A binder for this site must cover aromatic and aliphatic side chains exposed on a run of β-strands while also accommodating the charged residues around them. The target is a MORN repeat variant from Pseudobacteriovorax antillogorgiicola, and the starting design is a 72-residue minibinder.

Target sequence: MGNRALSFVSWLALSTNLLGAVNGAKQTRNGYYLQPPLQLREAREVRTKFYPSGEIYEWSVLQKGQVLKRRLYWENGQIMAAFQYSNGLKHGLQREWYDNGKLSGQSEFALGKEVGWHKQWDEAGNLYVNYLVRNGRAFGLQNTRQCSTKL

Starting binder sequence: MYELEIRYKADGQPERFVSPLSEKAYEALRSNPALLKRVRDSLKDLLQEAYGEEVTIESVSVRARPSGGEEQ

Predicted starting complex, target first:
Amino acid sequence: MGNRALSFVSWLALSTNLLGAVNGAKQTRNGYYLQPPLQLREAREVRTKFYPSGEIYEWSVLQKGQVLKRRLYWENGQIMAAFQYSNGLKHGLQREWYDNGKLSGQSEFALGKEVGWHKQWDEAGNLYVNYLVRNGRAFGLQNTRQCSTKL
Amino acid sequence: MYELEIRYKADGQPERFVSPLSEKAYEALRSNPALLKRVRDSLKDLLQEAYGEEVTIESVSVRARPSGGEEQ
Repeated sequence: MGNRALSFVSWLALSTNLLGAVNGAKQTRNGYYLQPPLQLREAREVRTKFYPSGEIYEWSVLQKGQVLKRRLYWENGQIMAAFQYSNGLKHGLQREWYDNGKLSGQSEFALGKEVGWHKQWDEAGNLYVNYLVRNGRAFGLQNTRQCSTKL
Repeated sequence: MYELEIRYKADGQPERFVSPLSEKAYEALRSNPALLKRVRDSLKDLLQEAYGEEVTIESVSVRARPSGGEEQ
């Protein structure tokens, strides 16, 4: 069954950095006047890249020149990666897929640093990386394959 | 010069952006409505995640501009 708007809700709680974007409150006359709450469009822009075939290669959403989200696609239309950022650094859940649609990797970051779980699967679905990062240290199954097989 | 133009509404506010295209991508997109629909659907999903709200895509189109056209 189709999920209704499953991602919308979780994002609202993390708007603390919006404060930097609304620094434009200003004193305009001799009475203190704040602009009304902005219809908070927050200077977002979208950028795109395409394969020569016209298929989507990349979507990026930026705010004030800093990337917030990226999605990459295989030329067959399957999603390749979904990345999230804060302050230009990886932040939150990062996911990657093989061109057959199977998940190939899932990682958690906080402002560019690894946190939480880090998992990678081969194309057969075997988990070959599965570690938890806590206080900057990794615990668990680490890569047993050569570096060239890392995502 | 070849461009993709997207118009959408977020939080009730209209938005517009333009993205450059290679000649090959332009030709593929202008001749293939299903491909353009996939672009539109992907953009909607991405924008809704980024804004945290429903977004309406009003149009997605491609165009060729004269080589002497001004840039904005």

Target residues V46, F50, W59 and V61 form the nonpolar surface, with R44, E55, K69 and R71 supplying charge. The binder meets them mainly through helix 2 and its first two strands. All structures and effects described here come from comparing computer predictions, not from measurement. Each round mutates the template, meaning the best binder so far.

## Round 1: L43Q

L43, in binder helix 2, rests against target W59. Replacing it with glutamine leaves predicted binding about the same, and the template is kept. Q43 hydrogen-bonds to target T48 and W59, while the binder shifts and its S19 loses a hydrogen bond to target T48. The gains and losses may roughly cancel.

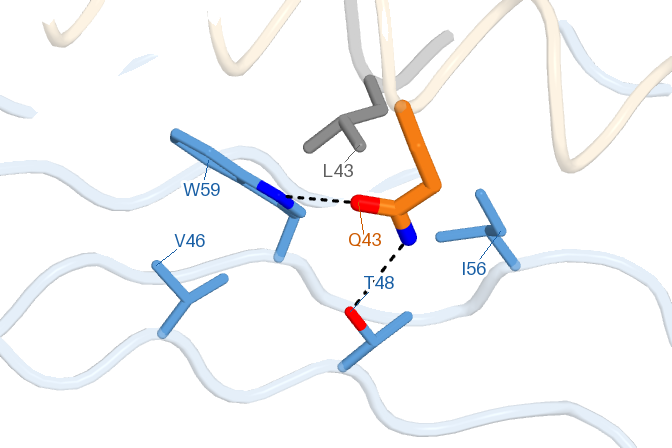
L43Q near target T48 and W59, with the old side chain in gray, the new one in orange and target residues in blue. Dashes in these pictures mark polar contacts in a single prediction; some don't hold up in repeat predictions, and the text doesn't count them.

## Round 2: L47V and E49K

Two helix 2 residues change together: L47, which touches target V46, and E49, which forms salt bridges with target K69 and R71. The modelled interaction gets far weaker, and no reliable binding arrangement emerges. A lysine facing positive charges is a plausible cause, but this round cannot separate it from the smaller valine.

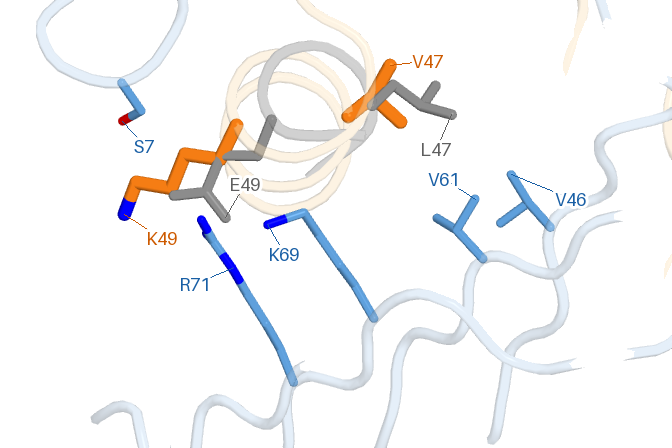
L47V and E49K laid onto the template's pose, with target V46, V61, K69 and R71.

## Round 3: R38I

Isoleucine replaces R38, the helix 2 residue that pairs with target E55. This is predicted to diminish binding greatly. The binder can no longer be placed with certainty, possibly because a nonpolar side chain cannot maintain the salt bridge.

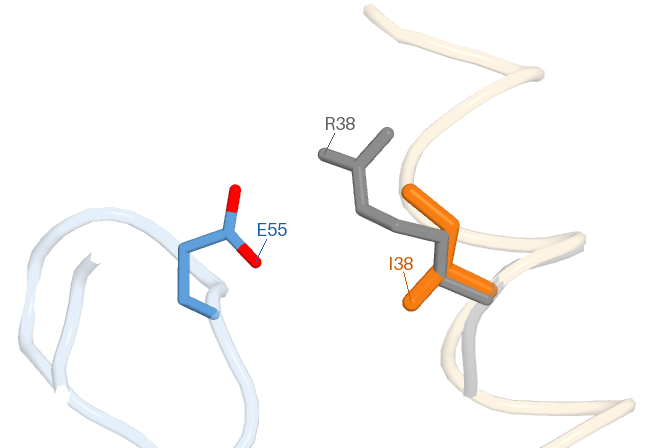
R38I laid onto the template's pose, beside target E55.

## Round 4: D11N

D11 lies in a binder loop and has no lasting contact with the target. With asparagine there, the modelled interaction gets stronger, and D11N enters the template. N11 has no regular partner either; the binder shifts, and its S19 loses the hydrogen bond to target T48. The mutation removes a negative charge, but the contacts do not explain the gain.

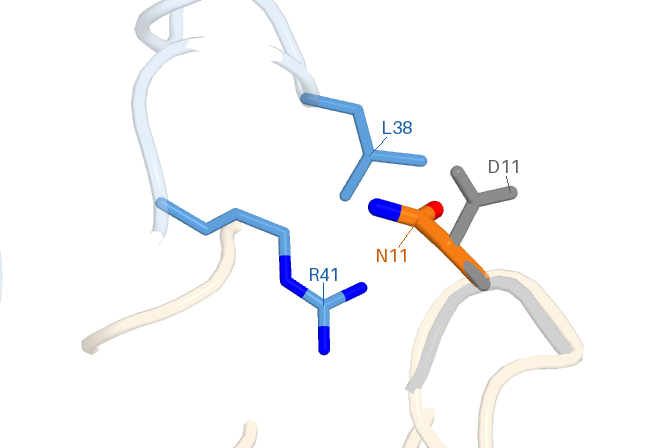
D11N with target L38 and R41, the old binder laid onto the new pose.

## Round 5: R38Y

Binder R38, the salt-bridge partner of target E55, now becomes tyrosine. The modelled interaction is much weaker and has no well-defined geometry. Tyrosine is large and can donate a hydrogen bond, so the result, taken with R38I, suggests that positive charge is what matters here.

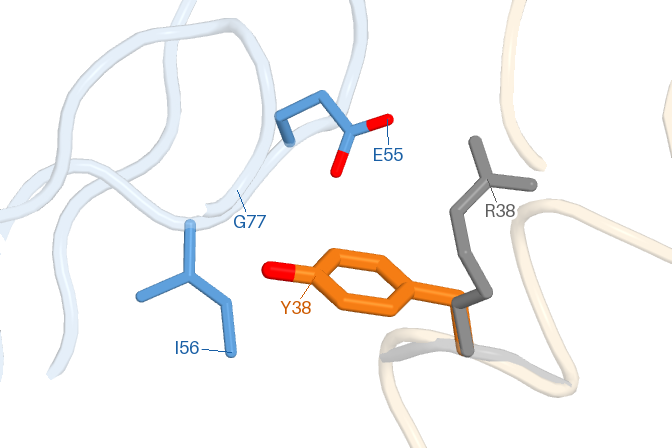
R38Y laid onto the template's pose, with target E55, I56 and G77.

## Round 6: L21F

L21, in a binder loop, lies against target F50. Phenylalanine at this position is predicted to diminish binding. F21 still touches target F50, but the binder moves and its contacts around target W59 and I56 rearrange. The larger ring may fit less comfortably, although the contacts give no clear cause.

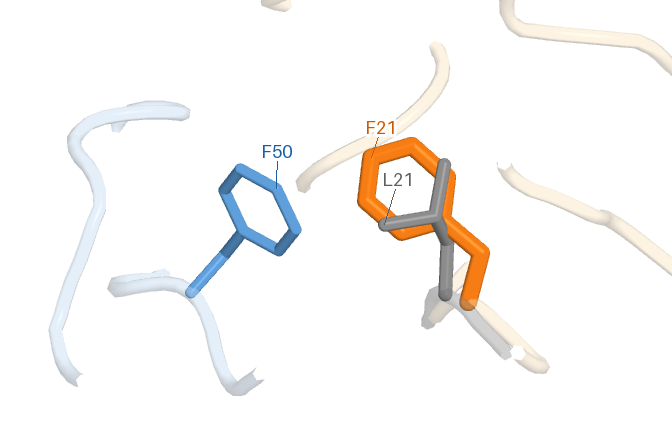
L21F beside target F50, the old binder laid onto the new pose.

## Round 7: L46I

In the current template, L46 of helix 2 touches target W59 and R71. Exchanging it for its isomer isoleucine is predicted to boost binding, and the mutation is carried forward. I46 keeps those partners and also reaches target V61, K69 and R70, while binder S42 gains a hydrogen bond to target W59. The altered shape may let the helix settle better against the strands.

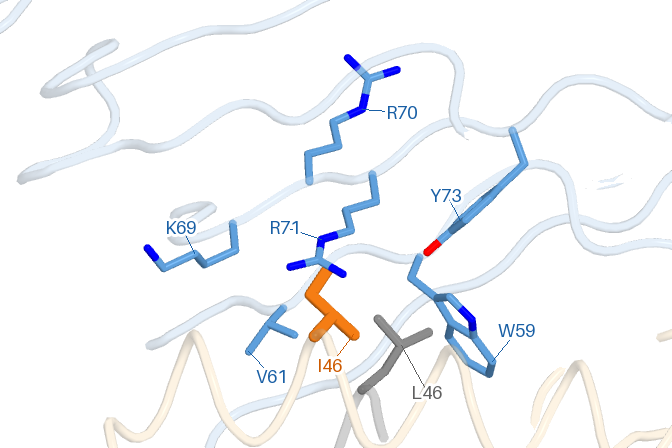
L46I among target W59, V61, K69, R70, R71 and Y73.

## Round 8: F17H

Histidine replaces F17, which extends from binder strand 2 over target R44, E45 and V46. The modelled interaction is essentially unchanged, so the template keeps phenylalanine. H17 hydrogen-bonds to the backbone of target V46, and binder S19 regains its bond to target T48. These polar gains may offset the packing lost elsewhere on target F50 and W59.

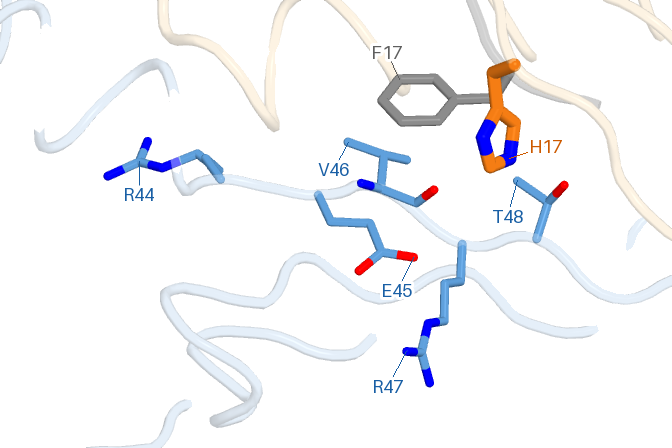
F17H alongside target R44, E45, V46, R47 and T48.

## Round 9: I46A

Binder I46, in contact with target W59, V61, K69, R70 and R71, is cut back to alanine. Predicted binding holds about level, and isoleucine stays in the template. A46 touches target V46 and W59 in a shifted pose, with new hydrogen bonds from binder S19 and S42. Repositioning may compensate for the smaller side chain, which suggests that isoleucine's wider reach is not the whole reason for its advantage over leucine.

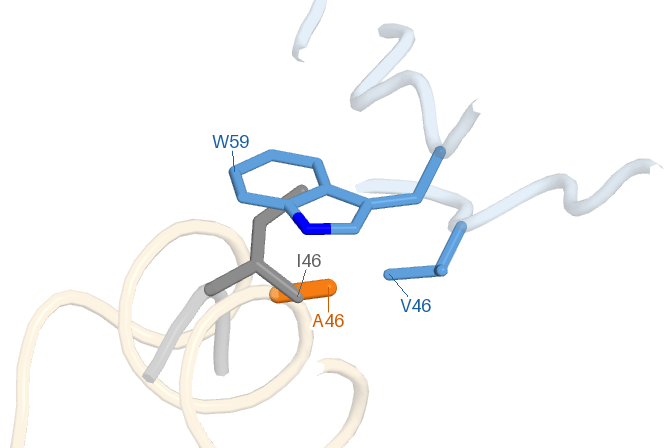
I46A with target V46 and W59, the old binder laid onto the new pose.

## Round 10: E49K

The charge at binder E49, which pairs with target K69 and R71, is now reversed on its own. The modelled interaction gets weaker. The binder adopts a different pose in which K49 has no consistent partner, as would be expected from repulsion between like charges. This supports a role for E49K in round 2, though the template has changed since then.

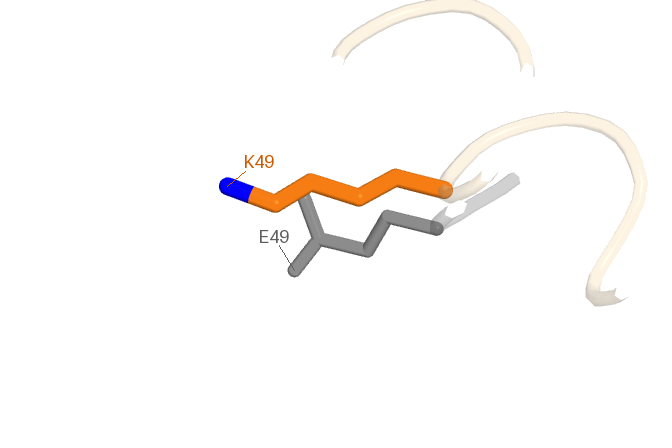
E49K, the old binder laid onto the new pose, with no target residue near enough to draw.

## Round 11: I6E

I6, on binder strand 1, leans on target W59. A glutamate here is predicted to diminish binding. E6 only grazes that tryptophan, binder S42 loses its hydrogen bond to it, and binder I46 parts from target K69 and R70. A carboxylate, which prefers water, is probably a poor cover for the aromatic ring.

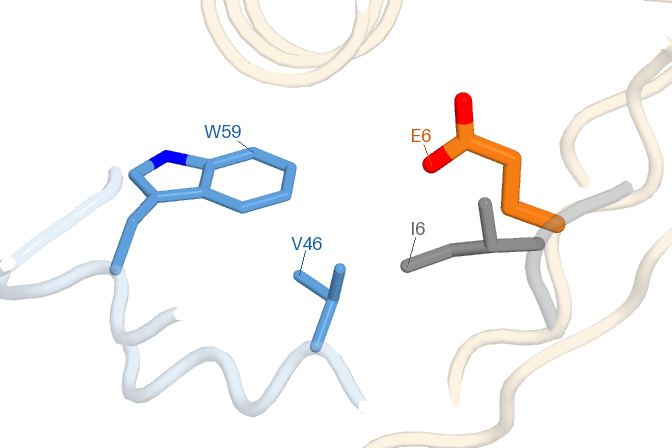
I6E near target V46 and W59.

## Round 12: R38Y

R38Y again removes the binder's salt bridge to target E55, this time in a template containing L46I. Once more the modelled interaction becomes far weaker, with no dependable placement of the binder. The improvement further along helix 2 apparently cannot substitute for this charge pair.

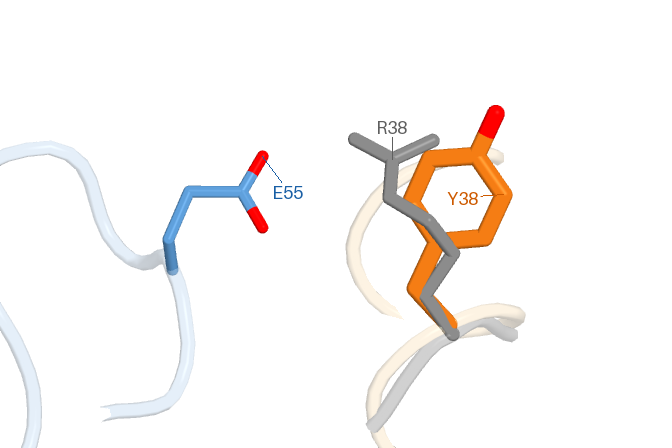
R38Y laid onto the template's pose, next to target E55.

## Round 13: I46T

Threonine replaces binder I46, whose neighbours are target W59, V61, K69, R70 and R71. The result is a weaker modelled interaction. T46 retains contact with target W59 and R71 and hydrogen-bonds to target Y73, but loses the other partners. Since threonine branches like isoleucine and the smaller alanine is tolerated, the cost of partly burying a hydroxyl is a likelier cause than size.

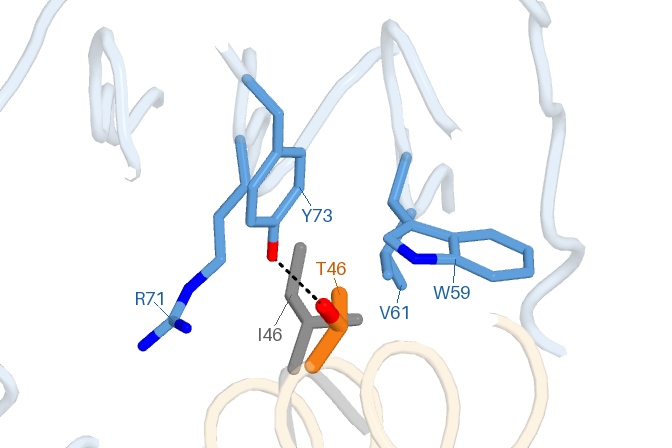
I46T with target W59, V61, R71 and Y73, the old binder laid onto the new pose.

## Round 14: L35F and G52E

L35 in helix 2 lies against target G54 and E55, whereas G52, in the binder loop after that helix, has no persistent target contact. Together, L35F and G52E are predicted to boost binding, and both join the template.

F35 covers the same target residues as leucine, and E52 finds no stable partner. Elsewhere, binder E53 gains a salt bridge with target R44, binder Y51 reaches target V61 and binder S42 reaches target Y73, while helix 1 lets go of target P52. The flat ring may suit the exposed backbone at target G54, or the loop mutation may reposition binder E53. Neither mutation is tested alone, so neither can be credited.

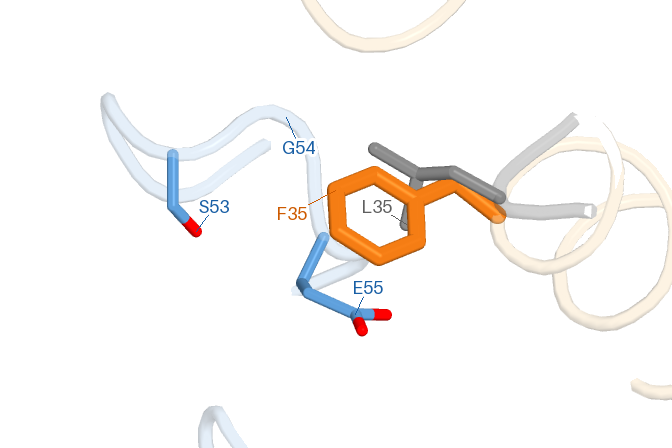
L35F beside target S53, G54 and E55.

## Round 15: S22D

S22 is a binder loop residue without a regular partner on the target. Aspartate in its place makes the modelled interaction far weaker and leaves the binder's position uncertain. The contacts do not account for this; the added charge might disturb the loop, which also presents binder L21 to target F50.

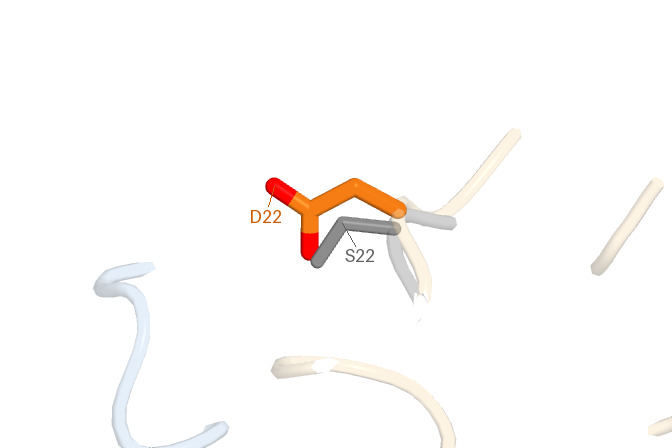
S22D laid onto the template's pose, with no target residue near enough to draw.

## Round 16: S19A and S22D

The same loop mutation is combined with S19A on binder strand 2, where the serine only brushes target T48. The pair is predicted to diminish binding sharply. The binder docks differently, with A19 just reaching target Q35 and D22 making no sustained contact. Because S22D alone causes a large loss, this round says little about alanine's share.

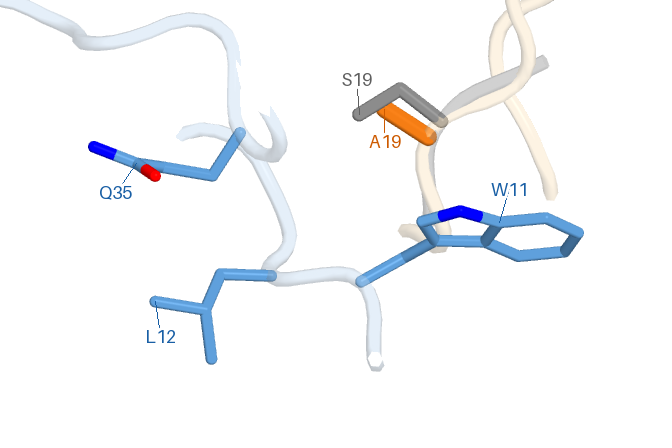
S19A with target W11, L12 and Q35, the old binder laid onto the new pose.

## Round 17: S19A

On its own, S19A removes the hydroxyl from the binder residue that lightly touches target T48. The modelled interaction again gets much weaker. A19 lies against target F50, and in the shifted pose binder L29 and V39 lose that ring while binder F17 loses target W59. Serine may help align strand 2 with the target, although its faint contact alone does not explain so large an effect.

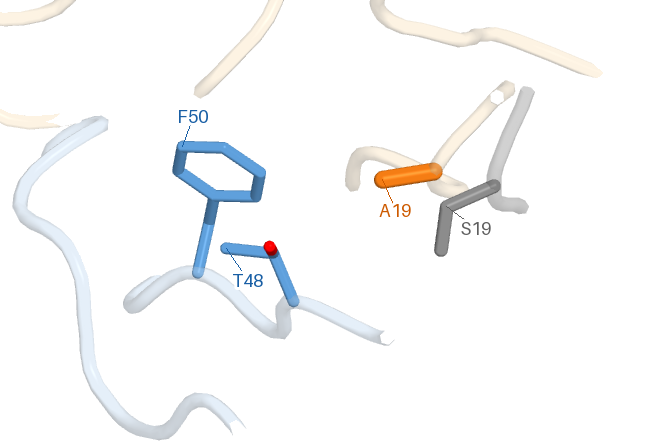
S19A near target T48 and F50.

## The resulting design

The best design is the template from round 14, carrying D11N, L35F, L46I and G52E. Its modelled interaction is far stronger than that of the starting binder, and its interface is predicted with confidence.

Final binder sequence: MYELEIRYKANGQPERFVSPLSEKAYEALRSNPAFLKRVRDSLKDILQEAYEEEVTIESVSVRARPSGGEEQ

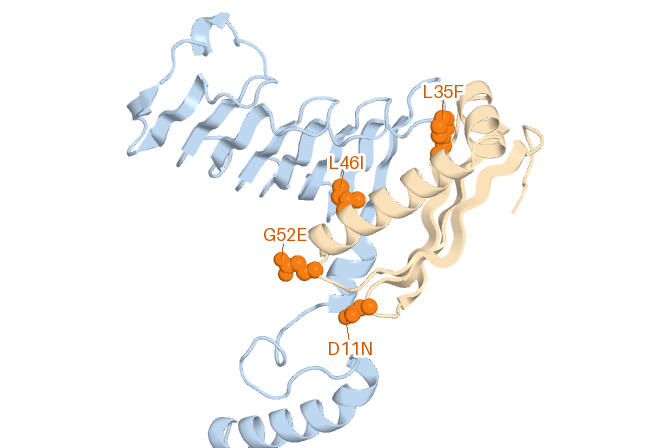
The whole final complex, with the target in pale blue, the binder in pale orange and side chains that differ from the start as orange spheres.

## What the target favors

The predictions favor a largely nonpolar centre flanked by complementary charges. Binder L4, L21, L29 and V39 cover target F50, while binder F17, V39, L43 and I46 surround target W59, to which binder S42 adds a hydrogen bond. At binder position 46, isoleucine outperforms leucine and threonine, and alanine does about as well as isoleucine. Neutral polar residues that find hydrogen bonds are tolerated at binder positions 17 and 43 but bring no predicted gain.

Around this centre, the predictions favor arginine at binder position 38 opposite target E55 and glutamate at position 49 opposite target K69 and R71. The best design also pairs binder E53 with target R44. Binder N11 is favored, as is the combination of F35 and E52, for reasons that remain unresolved.

The binder changes to avoid are uncharged replacements for R38, charge reversal at E49, an acidic residue at I6 or S22, and a bulkier ring at L21. Binder S19 and S22 are best kept as serine: although they make little or no direct contact, the mutation tried at each is predicted to diminish binding greatly.